Engineer: The binder covers an exposed strand, the loop leading into it and a neighboring helix on protein-N(pi)-phosphohistidine--D-fructose phosphotransferase from Vibrionaceae.

The target sequence, possibly a single domain, is: MRIVAITACPTGIAHTYMAADKLTETAKKLGITIKVETQGAMGIENRLTEQDVERADIVILAADINVEQSDRFNKHRCLEVSIQDALQHPRRIFSQCQQLLLTHQ

The starting nanobody is: QVQLVESGGGLVQPGGSLRLSCVDSRSPFSILEANWYRQAPGKERELVAALSSDGTTKYADSVKGRFTISRDNAKNTVYLQMRDLKPEDTAVYYCNLILKRFRLRLPWGQGTQVTVSS

In silico complex, binder last:
């Protein structure tokens, strides 16, 4: 299972980067391939490439604000979660991703 | 794959009416929120109508009083009723659905063409 994610919050500082770290760490423990783009106060970092998005099975939008350049994900199912969910319940988010893949396979 | 299907577009004279439909036939989840967008040649995609989870509707100023968004939960279908159509309403219309259980936003469909000309 290959996942791409975006984290974004209104302040764009601690929680955006903490959520990205949490998702990355949890996916590694679960053996899930992930790349996380952050859209914080410093702008877009670790930007998802066209190939990253094309290869993804599911997109996670861990955002409390509108995600920039969301047209990149028009062809994908997007699981929308809060920054708080990404911080506190990352395993649940990946469990939901696994359920979604089984439902459509 | 999960695919939205928009339909109901066509060629119509000014002052005419069309009803667009949007259905997701492959997902077992119910519709939570729905939006209709349109994109005219050379322009950016714009929001036309929105149906929120609490049943609240919202419309672009250019279509207020002429367009109505609605849904039929039994058919898992969203509609855009368009009345008093004008040439400036000419565009490809796209549906965007968010489904229940996980706030799952579906991929965009191909859209349906609406052409208003005399």
């Amino acid at each position: 299972m290959r996942i791409v994610a975006i984290t974004a919050c209104p302040t764009g500082i601690a929680h955006t980067y903490m959520a990205a770290d949490k998702l990355t760490e949890t996916a590694k423990k679960l053996g899930i391939t992930i790349k996380v783009e952050t859209q914080g106060a410093m702008g877009i970092e670790n930007r998802l490439t066209e190939q990253d998005v094309e290869r993804a099975d599911i997109v996670i939008l861990a955002a409390d604000i509108n995600v920039e350049q969301s047209d990149r994900f028009n062809k994908h199912r997007c699981l929308e979660v809060s920054i708080q969910d990404a911080l506190q319940h990352p395993r649940r988010i990946f469990s939901q991703c696994q359920q979604l893949l089984l439902t459509h396979q | 794959q999960v695919q939205l299907v928009e339909s109901g577009g066509g060629l119509v004279q000014p002052g005419g009416s069309l009803r667009l439909s949007c259905v997701d036939s492959r997902s077992p989840f119910s519709i939570l929120e729905a939006n209709w967008y349109r994109q005219a040649p050379g322009k950016e995609r714009e929001l036309v109508a929105a149906l929120s989870s609490d049943g609240t509707t919202k419309y672009a100023d250019s279509v207020k009083g002429r367009f109505t968004i609605s849904r039929d939960n039994a058919k898992n279908t969203v509609y855009l009723q368009m009345r008093d159509l004008k040439p400036e309403d000419t565009a490809v219309y796209y549906c965007n659905l968010i489904l229940k259980r996980f706030r799952l936003r579906l991929p965009w469909g191909q859209g349906t063409q609406v052409t208003v000309s005399s």

How do they meet?

Analyst: All structures and binding effects here come from computation rather than experiment. Numbering is sequential along each chain. In CDR3, binder R103 and R105 pair backbones with target E80 and C78, and both form salt bridges to E80. Binder F29, F102 and L104 gather around target L100, while binder P107 and W108 cover the loop.

Engineer: Each trial starts from the best design so far. What does F29L/I98V/F102W do?

Analyst: Computed binding goes down. Both phenylalanines originally touch target L100, and the variant cannot be placed reliably, so no single replacement takes the blame.

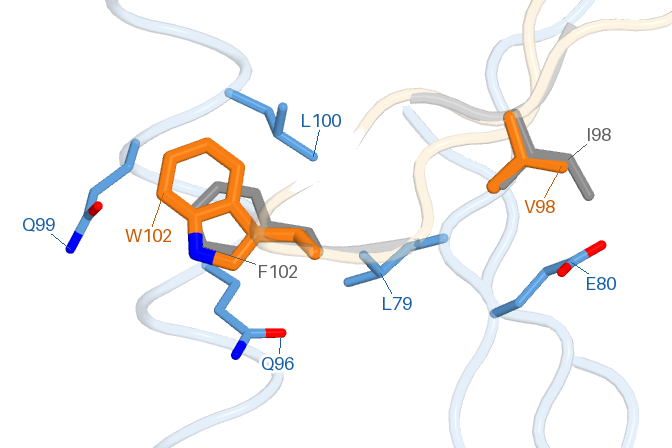
F102W and I98V near target L79, E80, Q96 and L100, with old side chains gray, new ones orange and target residues blue. The close-ups each come from a single predicted structure, whose polar contacts are dashed; the description keeps to bonds found in a majority of the models.

Engineer: And I98P/R101S/L104I?

Analyst: It is computed to be strongly unfavorable, with no dependable pose. Binder L104 originally lies against target R77 and L100. Isoleucine's different branching or proline's backbone constraint might distort CDR3.

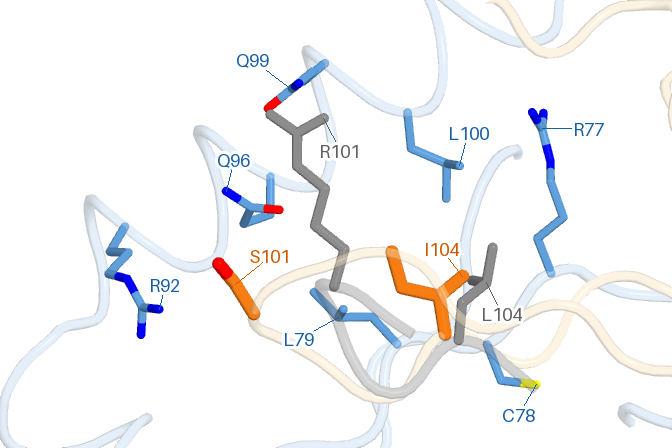
L104I and R101S near target R77, Q99 and L100.

Engineer: What about S27I/F102T/R105K?

Analyst: Computed binding drops sharply, and the placement is uncertain. Threonine removes the ring facing the target helix, while lysine keeps the charge but may not reproduce arginine's geometry at target E80.

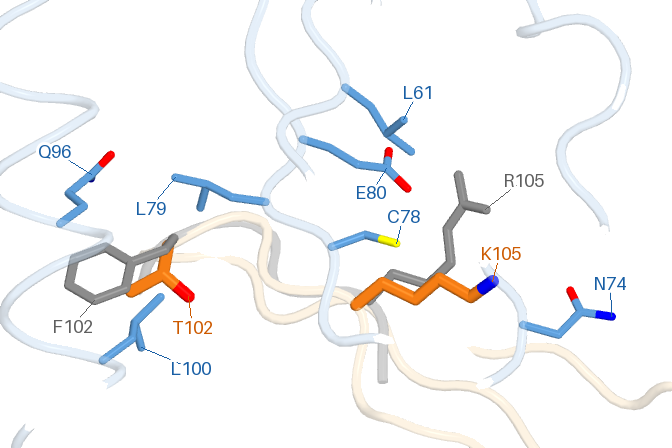
R105K and F102T near target C78, E80, Q96 and L100.

Engineer: How does R101E fare?

Analyst: Computed binding goes up, and the replacement is kept. The arginine only grazes target Q99, and glutamate has no stable partner. Binder R105 shifts its packing from target E80 to C78. Reducing the positive charge crowded into CDR3 may help.

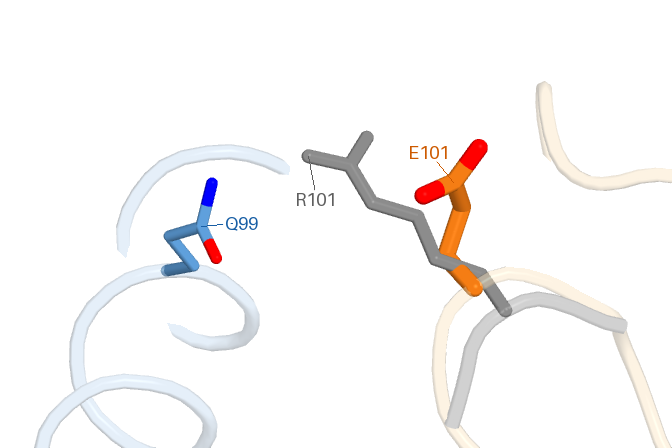
R101E beside target Q99.

Engineer: What happens with E33S?

Analyst: It is computed to be very unfavorable, leaving no reliable pose. Binder E33 in CDR1 has no lasting target contact, so the contacts don't explain this.

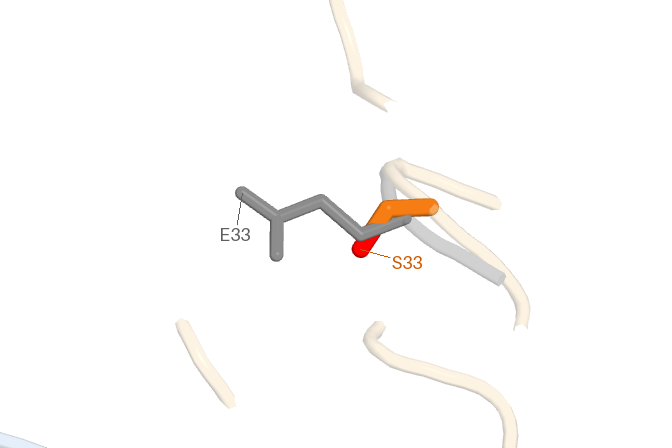
E33S, with no target residue close enough to draw.

Engineer: And its neighbor, L32S?

Analyst: Computed binding falls. Neither side chain holds onto the target, so any effect is presumably indirect.

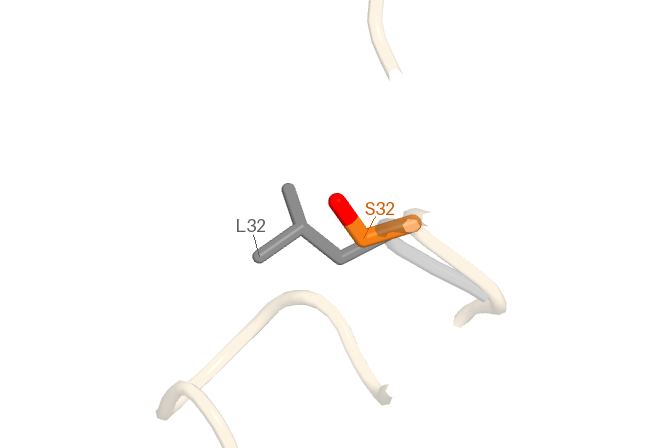
L32S, with no target residue within drawing range.

Engineer: What does F29Y do?

Analyst: Computed binding is about unchanged, so the replacement is not adopted. Tyrosine keeps the ring against target L100 and also reaches H104, without evident benefit.

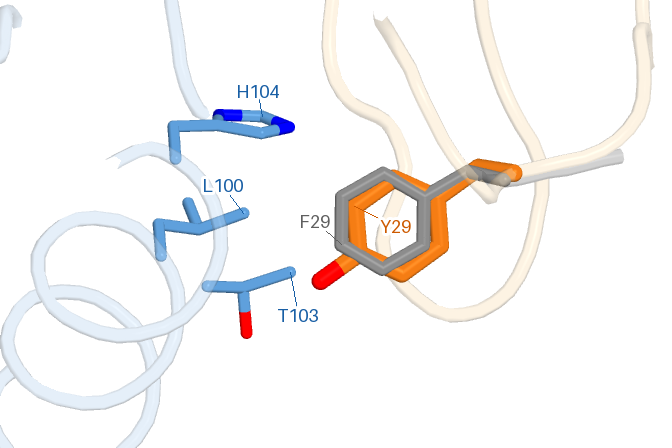
F29Y near target L100, T103 and H104.

Engineer: And the combination F29Y/K58N/K100G?

Analyst: Computed binding rises greatly, making this the best design so far. Binder Y29 still meets target L100, and binder positions 58 and 100 have no steady contact before or after. Since F29Y alone is neutral, the gain probably involves one or both lysine replacements, perhaps through reduced charge or glycine's backbone freedom.

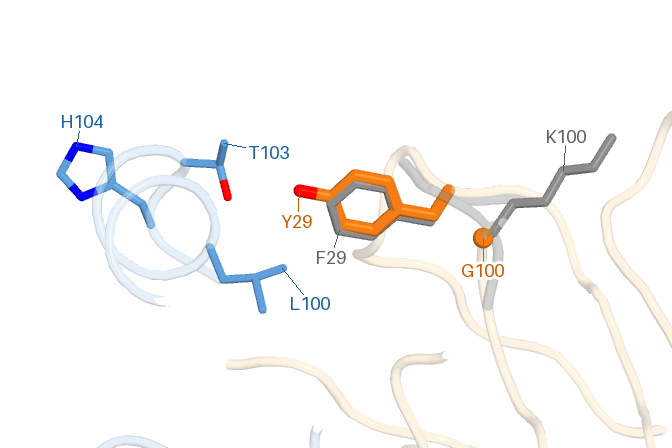
F29Y and K100G, with target L100, T103 and H104.

Engineer: What about R103F/R105L/L106D?

Analyst: That is computed to be highly unfavorable, with no trustworthy pose. Neither hydrophobic replacement can keep the salt bridges to target E80, a plausible cause, though the aspartate replacing a leucine near target H76 may contribute.

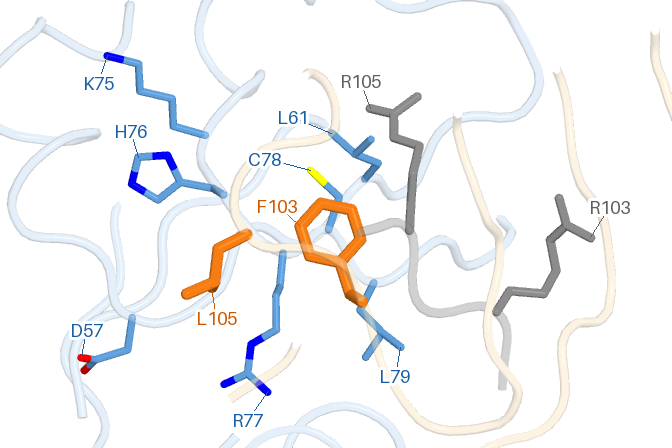
R103F and R105L laid onto the earlier design's pose, near target L61, H76, C78 and L79.

Engineer: How does P28I/L32S/T56S compare?

Analyst: It is computed to be favorable, and all three replacements carry forward. Binder P28 has no stable contact at this stage, whereas I28 rests against target Q105 and forms a backbone hydrogen bond to it. Binder R26 gains hydrogen bonds to target H104 and Q105, and binder Y29 also reaches Q105. Removing proline may let CDR1 settle there, although that replacement is not tested alone. Binder positions 32 and 56 remain without steady contacts.

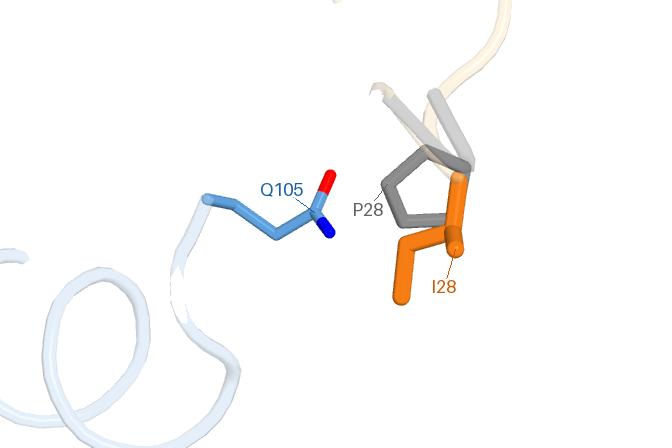
P28I beside target Q105.

Engineer: What does R105Y do?

Analyst: Computed binding goes down steeply, and the binder has no clear placement. Arginine lies along target C78 and pairs its charge with E80. Tyrosine offers bulk without charge, which suggests this site needs a long, positive side chain.

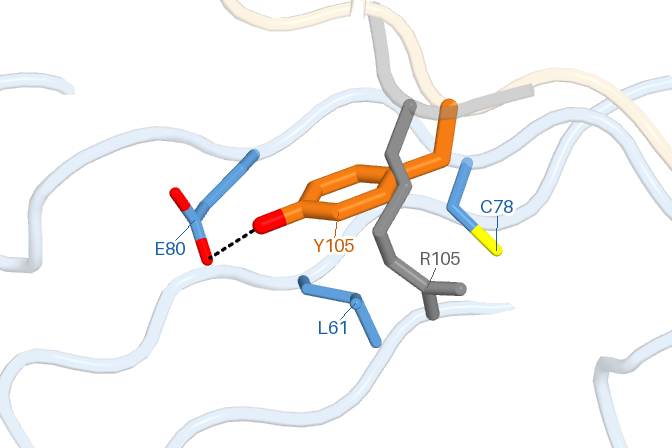
R105Y near target L61, C78 and E80.

Engineer: And F102G?

Analyst: There is a large fall in computed binding. The ring sits against target Q96 and L100, while glycine merely brushes L79, E80 and Q96. Binder R26 also loses its hydrogen bonds and I28 its packing, so the ring may help position CDR1.

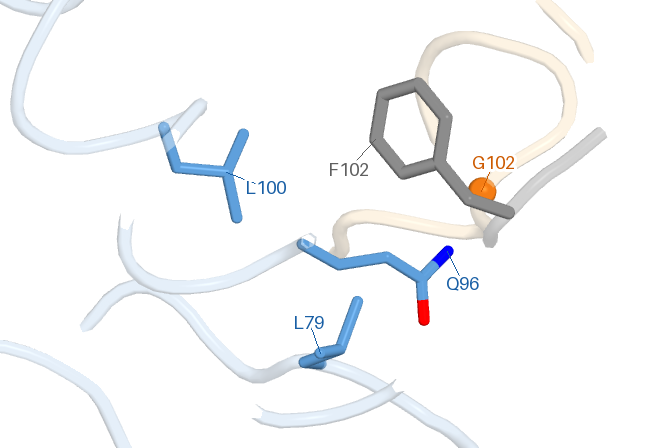
F102G near target L79, Q96 and L100.

Engineer: What about R26Q/F102R/R105W?

Analyst: It is computed to be strongly unfavorable, and no convincing pose emerges. It exchanges the ring at target L100 for a charge, removes a salt bridge to target E80 and alters a hydrogen-bonding CDR1 residue. Any of these could matter.

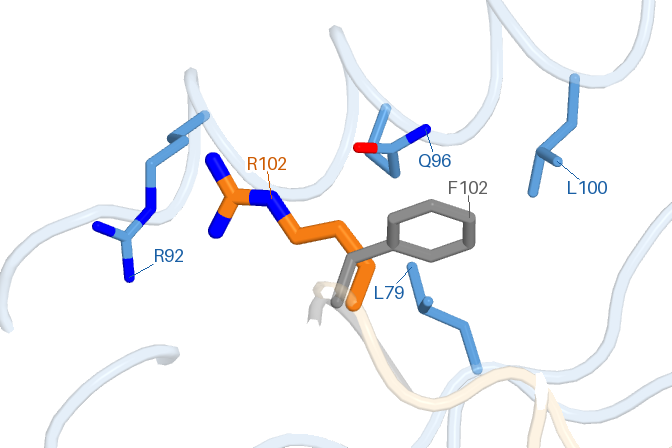
F102R laid onto the earlier design's pose, near target L79, R92, Q96 and L100.

Engineer: How does F102Q fare?

Analyst: Computed binding drops a long way. Glutamine touches target L79 instead of Q96 and L100, and binder R26 loses its hydrogen bonds. A flexible amide seems a poor substitute for a broad nonpolar face.

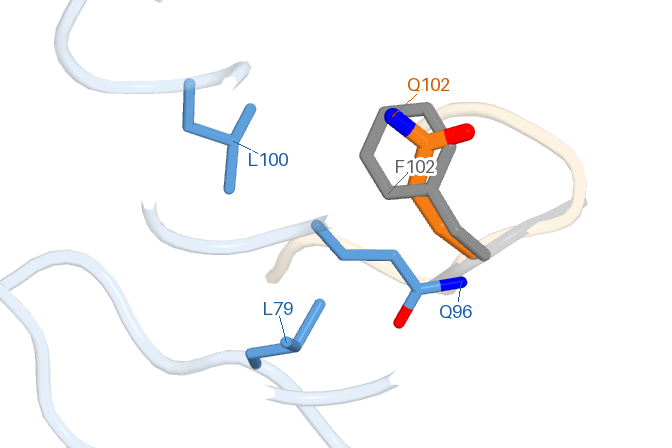
F102Q near target L79, Q96 and L100.

Engineer: And R26Y/L104R/P107H?

Analyst: The set is computed to be very unfavorable, with the pose unresolved. Arginine in place of binder L104 might repel target R77, and histidine may disturb proline's fit against target K75, H76 and R77. Neither effect can be separated from replacing binder R26.

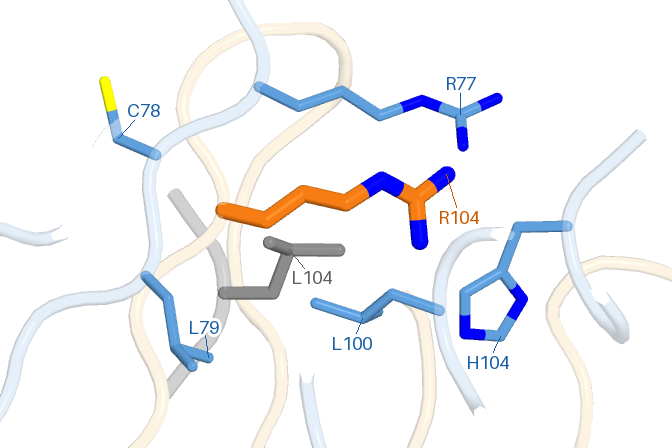
L104R near target R77, L100 and H104.

Engineer: What happens with F102V?

Analyst: Computed binding goes down markedly. Valine keeps contact with target Q96 but loses L100, and binder R26's hydrogen bonds disappear. Being hydrophobic is apparently insufficient without the ring's reach.

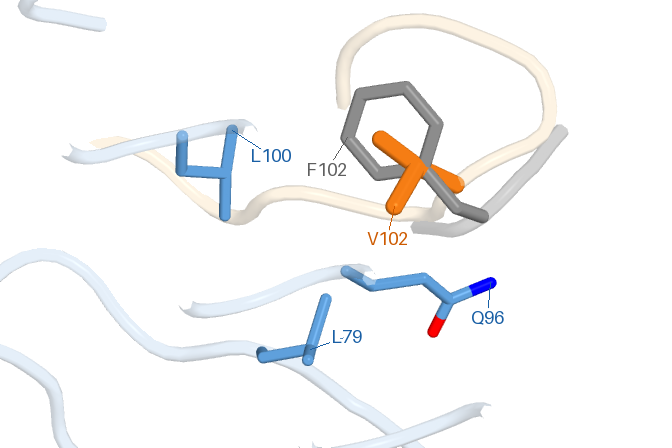
F102V near target L79, Q96 and L100.

Engineer: What about Y29F/N58K/F102W?

Analyst: Computed binding falls heavily. Binder F29 retains target L100 and Q105, tryptophan adds target Q99 to Q96 and L100, and binder position 58 still has no steady partner. The contacts don't explain the loss. Both trials containing F102W lose ground, but neither isolates it.

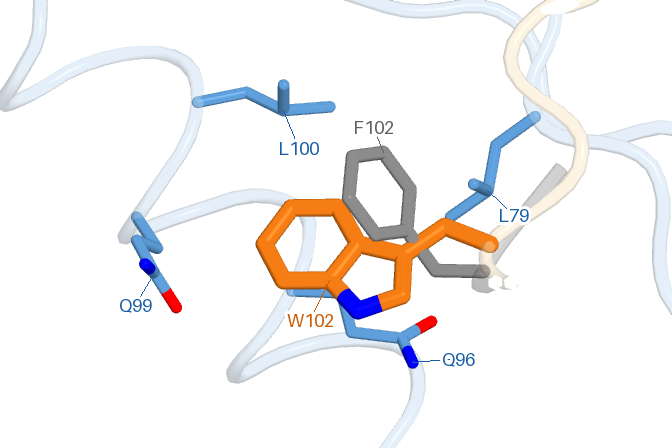
F102W near target L79, Q96, Q99 and L100.

Engineer: Which design is best overall?

Analyst: The one carrying P28I/F29Y/L32S/T56S/K58N/K100G/R101E, with a confidently modelled interface and computed binding far above the start.

Its sequence is: QVQLVESGGGLVQPGGSLRLSCVDSRSIYSISEANWYRQAPGKERELVAALSSDGSTNYADSVKGRFTISRDNAKNTVYLQMRDLKPEDTAVYYCNLILGEFRLRLPWGQGTQVTVSS

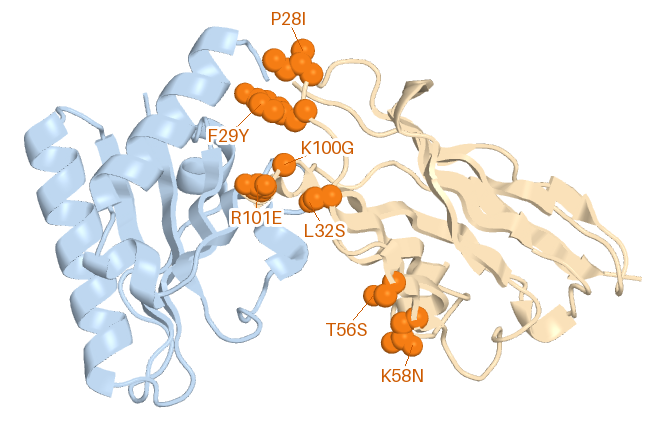
The whole final complex, with the target pale blue, the binder pale orange and side chains that differ from the start as orange spheres.

Engineer: What does this target want from a binder?

Analyst: The predictions favor a CDR3 that pairs backbones with target C78 and E80, with binder R103 and R105 supplying positive charge to E80. They favor phenylalanine at binder 102 against target Q96 and L100. The best design also retains nonpolar L104, P107 and W108 along the target's N74 to R77 loop. In CDR1, either phenylalanine or tyrosine suits position 29, while R26 and I28 add hydrogen bonds at the end of the target sequence shown.

Fewer positive charges outside the direct contacts may help, though that is an inference. The predictions argue against smaller or polar side chains at binder 102, giving up arginine at 105, and assuming that a residue without target contacts, such as binder E33, is free to change.